Nanobody substitutions against a DUF5619 domain-containing protein

The target is a bacterial DUF5619 domain-containing protein.

Target sequence: MKEIFVTVDGMALDFDTARDIARTLALKMNPHTDEMAWFNRRANQFSPSGIMCRFGDTPGWEQYGKTHGGQRKISVNSGEYVFIFT

Starting nanobody, numbered sequentially along the chain: QVQLVESGGGLVQTGGSLRLSCAASGRTSSIYATGWFRQAPGKEREFVSSIIPKLGIKFYANSVKGRFTISRDNAKNTVYLQMNSLKAEDTAVYYCAATLSRRSMGVLESEYDYWGQGTQVTVSS

Predicted starting complex, target first:
Amino acid sequence: MKEIFVTVDGMALDFDTARDIARTLALKMNPHTDEMAWFNRRANQFSPSGIMCRFGDTPGWEQYGKTHGGQRKISVNSGEYVFIFT
Amino acid sequence: QVQLVESGGGLVQTGGSLRLSCAASGRTSSIYATGWFRQAPGKEREFVSSIIPKLGIKFYANSVKGRFTISRDNAKNTVYLQMNSLKAEDTAVYYCAATLSRRSMGVLESEYDYWGQGTQVTVSS
Repeated sequence: MKEIFVTVDGMALDFDTARDIARTLALKMNPHTDEMAWFNRRANQFSPSGIMCRFGDTPGWEQYGKTHGGQRKISVNSGEYVFIFT
Repeated sequence: QVQLVESGGGLVQTGGSLRLSCAASGRTSSIYATGWFRQAPGKEREFVSSIIPKLGIKFYANSVKGRFTISRDNAKNTVYLQMNSLKAEDTAVYYCAATLSRRSMGVLESEYDYWGQGTQVTVSS
């Protein structure tokens, strides 16, 4: 899975804005992309809910993305927001 | 049509600083985003930093965050990359690029239509 690291400076960033940035980048790389998983570090929330919290050393949301067609992991602002797309 | 000319490259010791300049000419008012990319020998060209002046948004590759600063001088149509705390791995040819597309985030190489010729930065110990 390809990792893309982006730091956004010059604005206050919230989850919805980080998600819009990540989605825009993912769509430019794959017009048929789907969001498979995400992590919001500040809120300690993730998607999909109801999955195993960890799989070995890997968070459950990340493992879900890897095993369900995730091709791109977009980490915004040092992992404050992470998104996995197809 | 946009033309970009980089300057400010050179040889510098580890821990040193350089400031790169990207001077734009032509349809400069139509530029939406300006970015810096770099290519080391034997590697693919990689994103370094970009700026969308209209939105006040700047992007940085994780490898340069905290060490490099992108800025724009509106009066001179020039974008700067201040590179501090330089390391050997920063050695590369640095390219300035511009896009007119308002749909660009300025992070992907494929978003850019106009490119400079590049300027060499060499960091030695």

All structures and binding outcomes here come from computation, not from experiment.

1. Binder A33, in CDR1, has no lasting contact with the target, while R103, in CDR3, hydrogen-bonds through its backbone to target K28. How does A33→V + R103→E compare with the starting design? Result: It comes out ahead in the prediction and becomes the incumbent, the design to beat. V33 stays off the interface, and E103 only grazes target T24 and K28. A negative charge may suit the neighborhood of that lysine better than a positive one, but neither substitution can be credited alone.

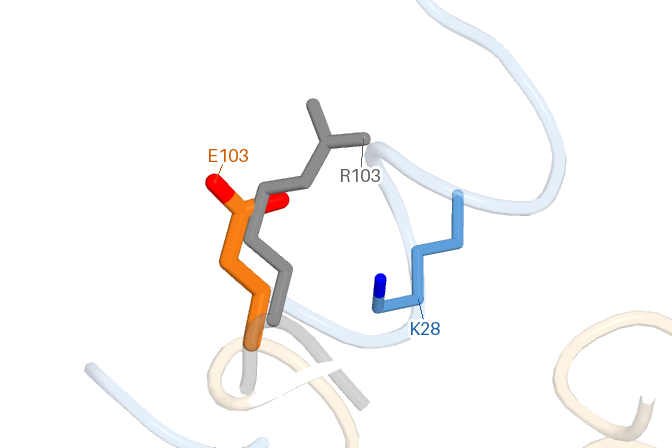
R103→E beside target K28, with the old side chain gray, the new one orange and the target blue. Each close-up shows one of several predicted models, with close polar atoms joined by dashes; the description keeps to bonds found in a majority of the models.

2. Binder L108, in CDR3, rests against the target's helical residues L25, K28 and M29. What does L108→R do? Result: The prediction is about level, and the incumbent stays. R108 hydrogen-bonds to the backbone of target K28, and the binder repositions. CDR2 gains contacts with target V8, D9 and M11, while binder E111 loses its salt bridge to target K28 and binder K65 its hydrogen bond to target S78. Gains and losses may roughly cancel.

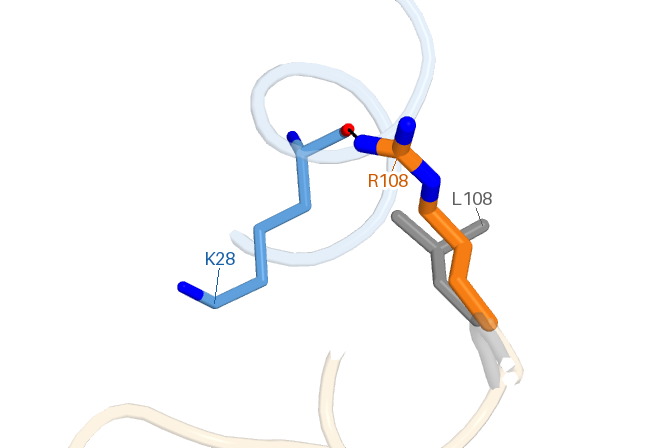
L108→R beside target K28, with the old binder superimposed on the new pose.

3. Binder K54, in CDR2, makes no consistent target contact. How does K54→S fare? Result: This design comes out far ahead in the prediction and takes over as incumbent. S54 has no regular partner either, but the binder settles differently: L55 meets target M11, G56 forms a backbone hydrogen bond with target D9, and I57 lies against target V8. The links from binder K65 to target S78 and from binder E111 to target K28 are lost. Serine may help indirectly by letting CDR2 fit along the target strand, though design 2 makes similar exchanges without a gain, so these contacts are not a full explanation.

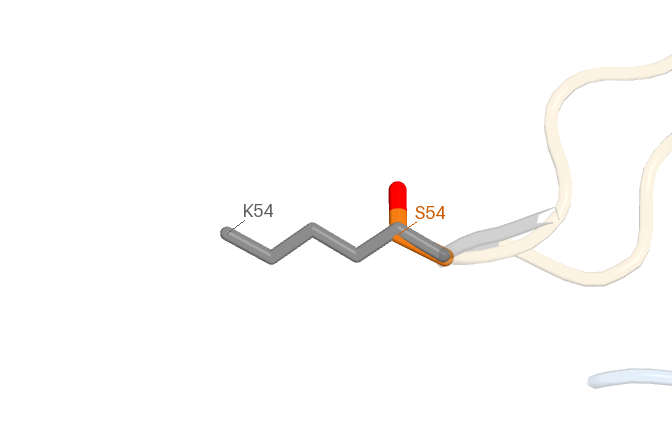
K54→S, with the old binder superimposed on the new pose and no target residue near enough to draw.

4. Binder S104, in CDR3, only brushes target K28. What follows from S104→A? Result: The design comes out ahead in the prediction and is the new incumbent. A104 remains marginal to K28, but binder M105 now leans on that lysine, and binder F59 reaches target I4. A small side chain without a hydroxyl may help the loop seat its neighbors.

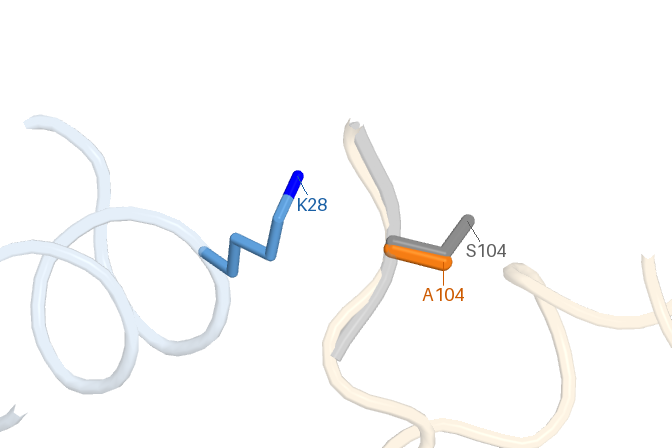
S104→A beside target K28.

5. Binder L55, in CDR2, lies against M11 in a target loop. Where does L55→F place? Result: It roughly ties with the incumbent in the prediction and is not kept. F55 retains the M11 contact and adds a backbone hydrogen bond with target G10. Either hydrophobic side chain seems able to cover the methionine, and the added bond brings no evident advantage.

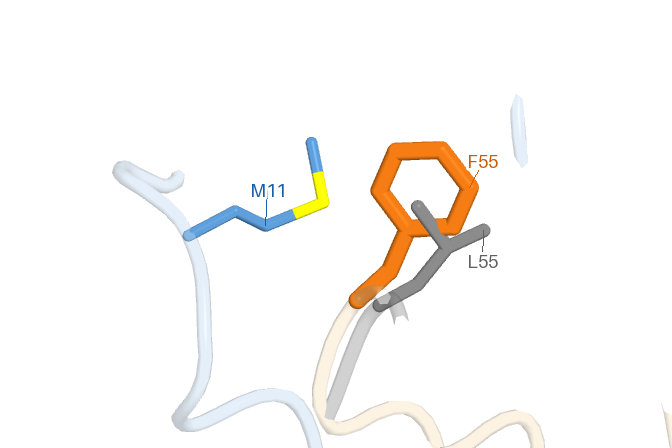
L55→F beside target M11.

6. Binder M105, in CDR3, sits against T24, L25 and K28 of the target helix. What happens with M105→L? Result: It comes out far behind in the prediction, so methionine stays. L105 touches target I21, T24 and L25 but not K28, and the binder moves. Binder K58 replaces G56 as the backbone partner of target D9, and binder F59 gains target V8 and I21, while binder F47 leaves target I4 and binder I57 leaves V8. Although also hydrophobic, the shorter, branched leucine probably cannot lie across the helix as methionine does.

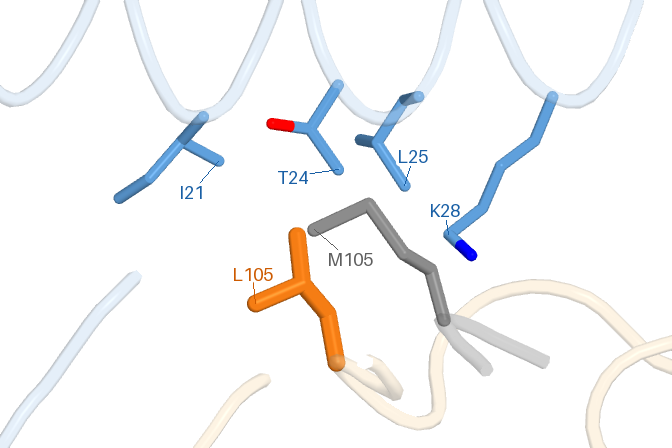
M105→L with target I21, T24, L25 and K28.

7. In the incumbent, binder L108 nestles against target K28 and M29. How does L108→S compare? Result: Serine comes out far behind in the prediction and is dropped. S108 holds no lasting target contact, and binder F47 and F59 both lose target I4. Since arginine is tolerated here in design 2, albeit on an earlier incumbent, the likely problem is too little reach more than polarity itself.

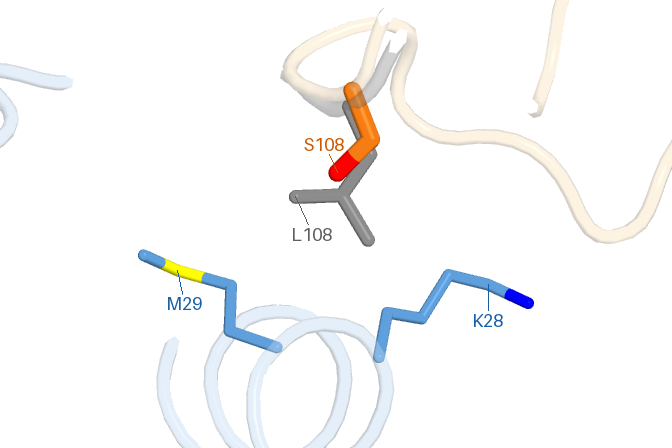
L108→S with target K28 and M29.

8. Binder A104 skims target K28, and binder M105 contacts target T24, L25 and K28. What is the effect of A104→I + M105→Q? Result: The pair comes out far behind in the prediction, leaving the incumbent in place. Binder I104 still only skims K28. Q105 stays against T24 and L25 and hydrogen-bonds to the backbone of target I21 and L25, but binder F47 and F59 lose target I4, and binder L108 loses target M29. The new polar bonds apparently do not make up for lost hydrophobic contact, though either substitution could be responsible.

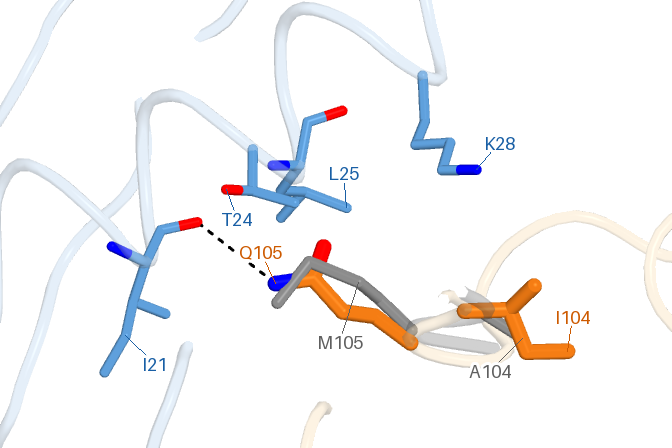
A104→I + M105→Q with target I21, T24, L25 and K28.

9. Binder E111, in CDR3, now makes only glancing contact with target K28. How does E111→D turn out? Result: In the prediction it comes out behind, and glutamate is retained. D111 is similarly peripheral, yet binder M105 loses K28, and binder F47 and F59 lose target I4. With the charge unchanged, the shorter side chain may alter how CDR3 sits, but its own contacts do not explain the result.

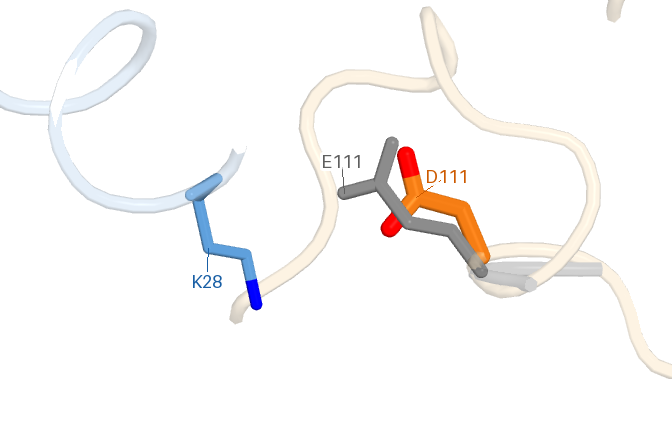
E111→D beside target K28.

10. Binder A104 lies just within reach of target K28. What does A104→L do on its own? Result: Alanine stays, because leucine comes out far behind in the prediction. L104 gains no firmer contact with K28. Binder N62 adds a hydrogen bond to target E3, but binder F47, I57 and L108 part from target I4, V8 and K28, respectively. Bulk at 104 probably disturbs the surrounding fit, which could also contribute to the outcome of design 8.

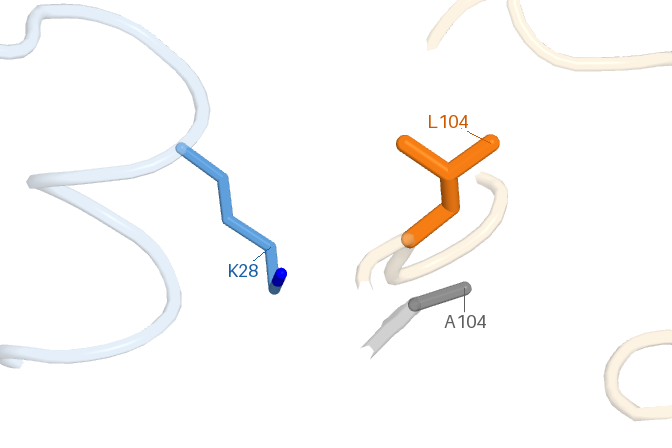
A104→L beside target K28.

11. Binder M105 spans target T24, L25 and K28. Where does M105→R stand? Result: It comes out behind in the prediction and is not carried forward. R105 keeps T24 and L25 but gives up K28. Its long, flexible stem may partly imitate methionine, which would explain a smaller setback than with leucine, while its positive charge is probably unwelcome near the target lysine.

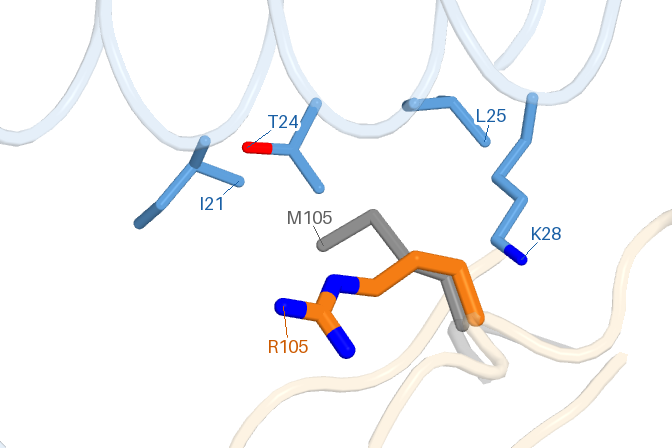
M105→R with target I21, T24, L25 and K28.

12. With binder M105 still against target T24, L25 and K28, how does M105→V fare? Result: The incumbent holds, as this design comes out far behind in the prediction. V105 touches T24 and L25 only, and the binder slides along the target strand. Binder K58 and Y60 form backbone bonds with target D9 and T7, and binder F59 meets target V8, while binder F47, G56 and I57 lose target I4, D9 and V8. Like leucine, valine seems too short and branched to reach across to K28.

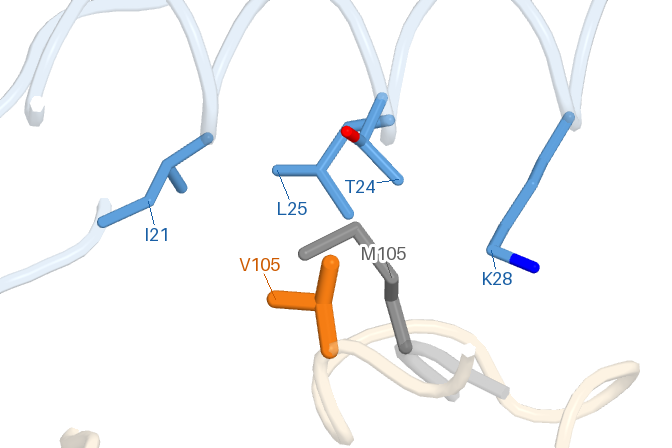
M105→V with target I21, T24, L25 and K28.

13. Binder F59, in CDR2, touches I4 and V6 on the target strand and L25 on the target helix. What comes of F59→Y? Result: Tyrosine comes out far behind in the prediction and is set aside. Y59 keeps V6 and L25, but both it and binder F47 lose target I4. The added hydroxyl is probably hard to accommodate among nonpolar side chains that cannot hydrogen-bond to it.

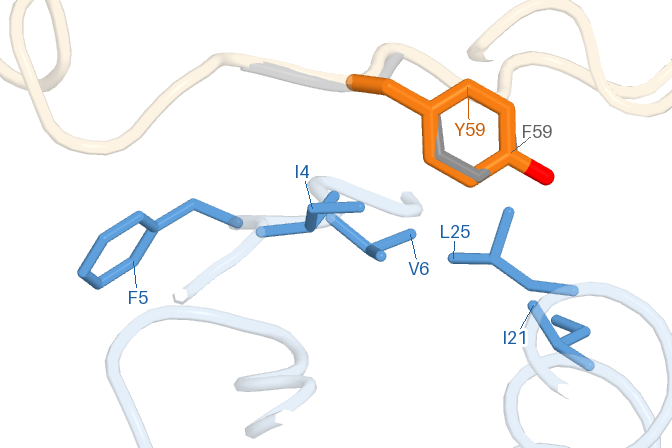
F59→Y with target I4, F5, V6, I21 and L25.

14. Binder K58, in CDR2, shares a backbone hydrogen bond with target T7, and binder M105 covers target T24, L25 and K28. How does K58→W + M105→Y compare? Result: Together they come out far behind in the prediction, and neither is kept. W58 bonds to the backbone of target D9 and lies over D9 and G10, while Y105 contacts target I21 and T24. The binder moves much as in design 12. A rigid ring may fit poorly at 105, but its effect cannot be separated from that of the tryptophan.

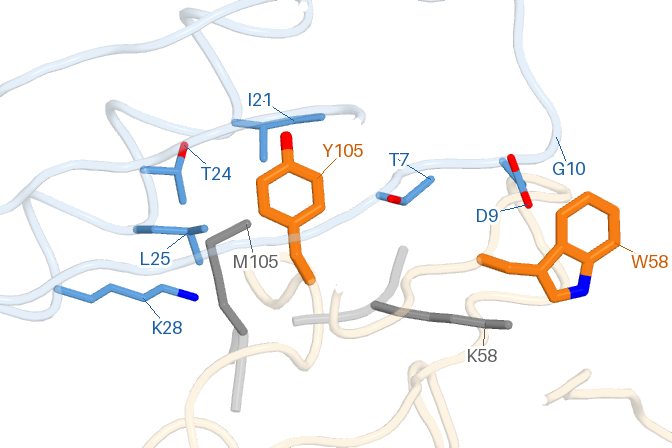
K58→W + M105→Y with target T7, D9, G10, I21, T24, L25 and K28.

15. Binder L100, in CDR3, has no regular partner on the target. What happens with L100→F? Result: The prediction is essentially unchanged, and the incumbent remains. F100 also stays off the target, although binder E111 regains a salt bridge with target K28. The ring is probably tolerated because it lies outside the interface, and the salt bridge yields no clear benefit.

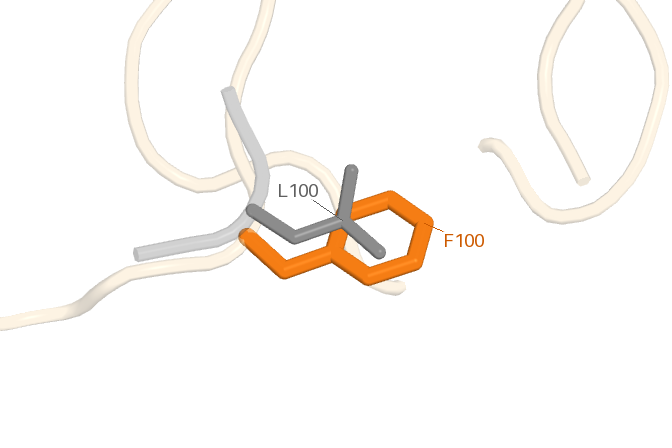
L100→F, with no target residue near enough to draw.

16. Binder L55 rests on target M11, and in the incumbent the backbone of binder E103 hydrogen-bonds to target K28. Where does L55→I + E103→T land? Result: It comes out far behind in the prediction and does not replace the incumbent. I55 loses steady contact with the target, T103 merely brushes K28, and the strand pairing slips as in design 12. Losing either the M11 contact or the negative charge near K28 could matter, and this pair cannot distinguish them.

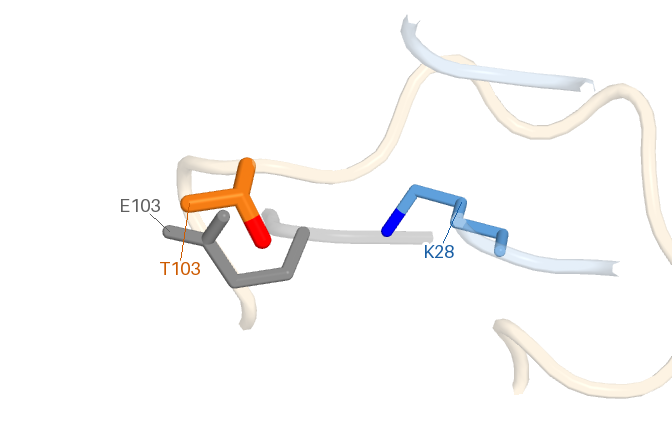
E103→T beside target K28.

The best design overall is design 4, which carries A33→V + K54→S + R103→E + S104→A. It comes out far ahead of the starting nanobody in the prediction, and its interface is modelled with confidence.

Final sequence: QVQLVESGGGLVQTGGSLRLSCAASGRTSSIYVTGWFRQAPGKEREFVSSIIPSLGIKFYANSVKGRFTISRDNAKNTVYLQMNSLKAEDTAVYYCAATLSREAMGVLESEYDYWGQGTQVTVSS

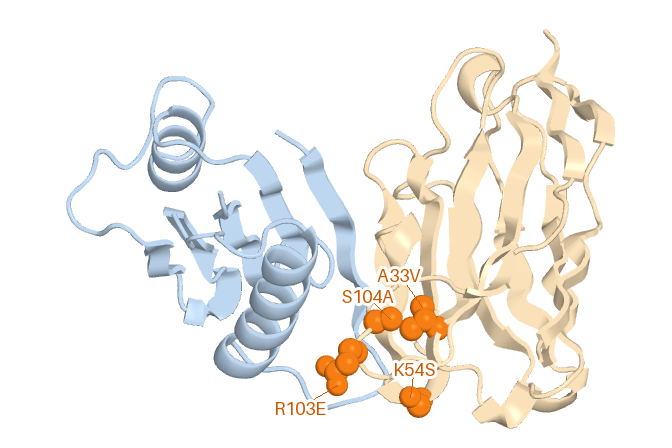
The whole final complex, with the target pale blue, the binder pale orange and the side chains that differ from the start as orange spheres.

Against this target, the predictions favor a binder that engages both strand and helix. Along the strand and adjoining loop, binder G56, K58 and Y60 pair through their backbones with target D9, T7 and F5. Hydrophobic side chains flank that pairing: binder F47 on target I4, binder I57 on target V8 and I21, and leucine or phenylalanine at 55 on target M11. Position 59 bridges strand and helix, with phenylalanine strongly preferred to tyrosine.

On the helix, the predictions favor flexible, nonpolar methionine at binder 105 over every replacement tried, with binder V107 against target L25 and M29 and a side chain at 108 long enough to reach target K28. They also favor serine over lysine at binder 54, alanine at 104 and glutamate over aspartate at 111, although these residues touch the target little or not at all. Binder V33 and E103 are supported only as a pair. The choices to avoid, for predicted binding, are bulk at 104, branched or positively charged side chains at 105, serine at 108 and a hydroxyl on the ring at 59. Most designs that fall behind also lose contact with target I4, which makes that loss a useful warning sign.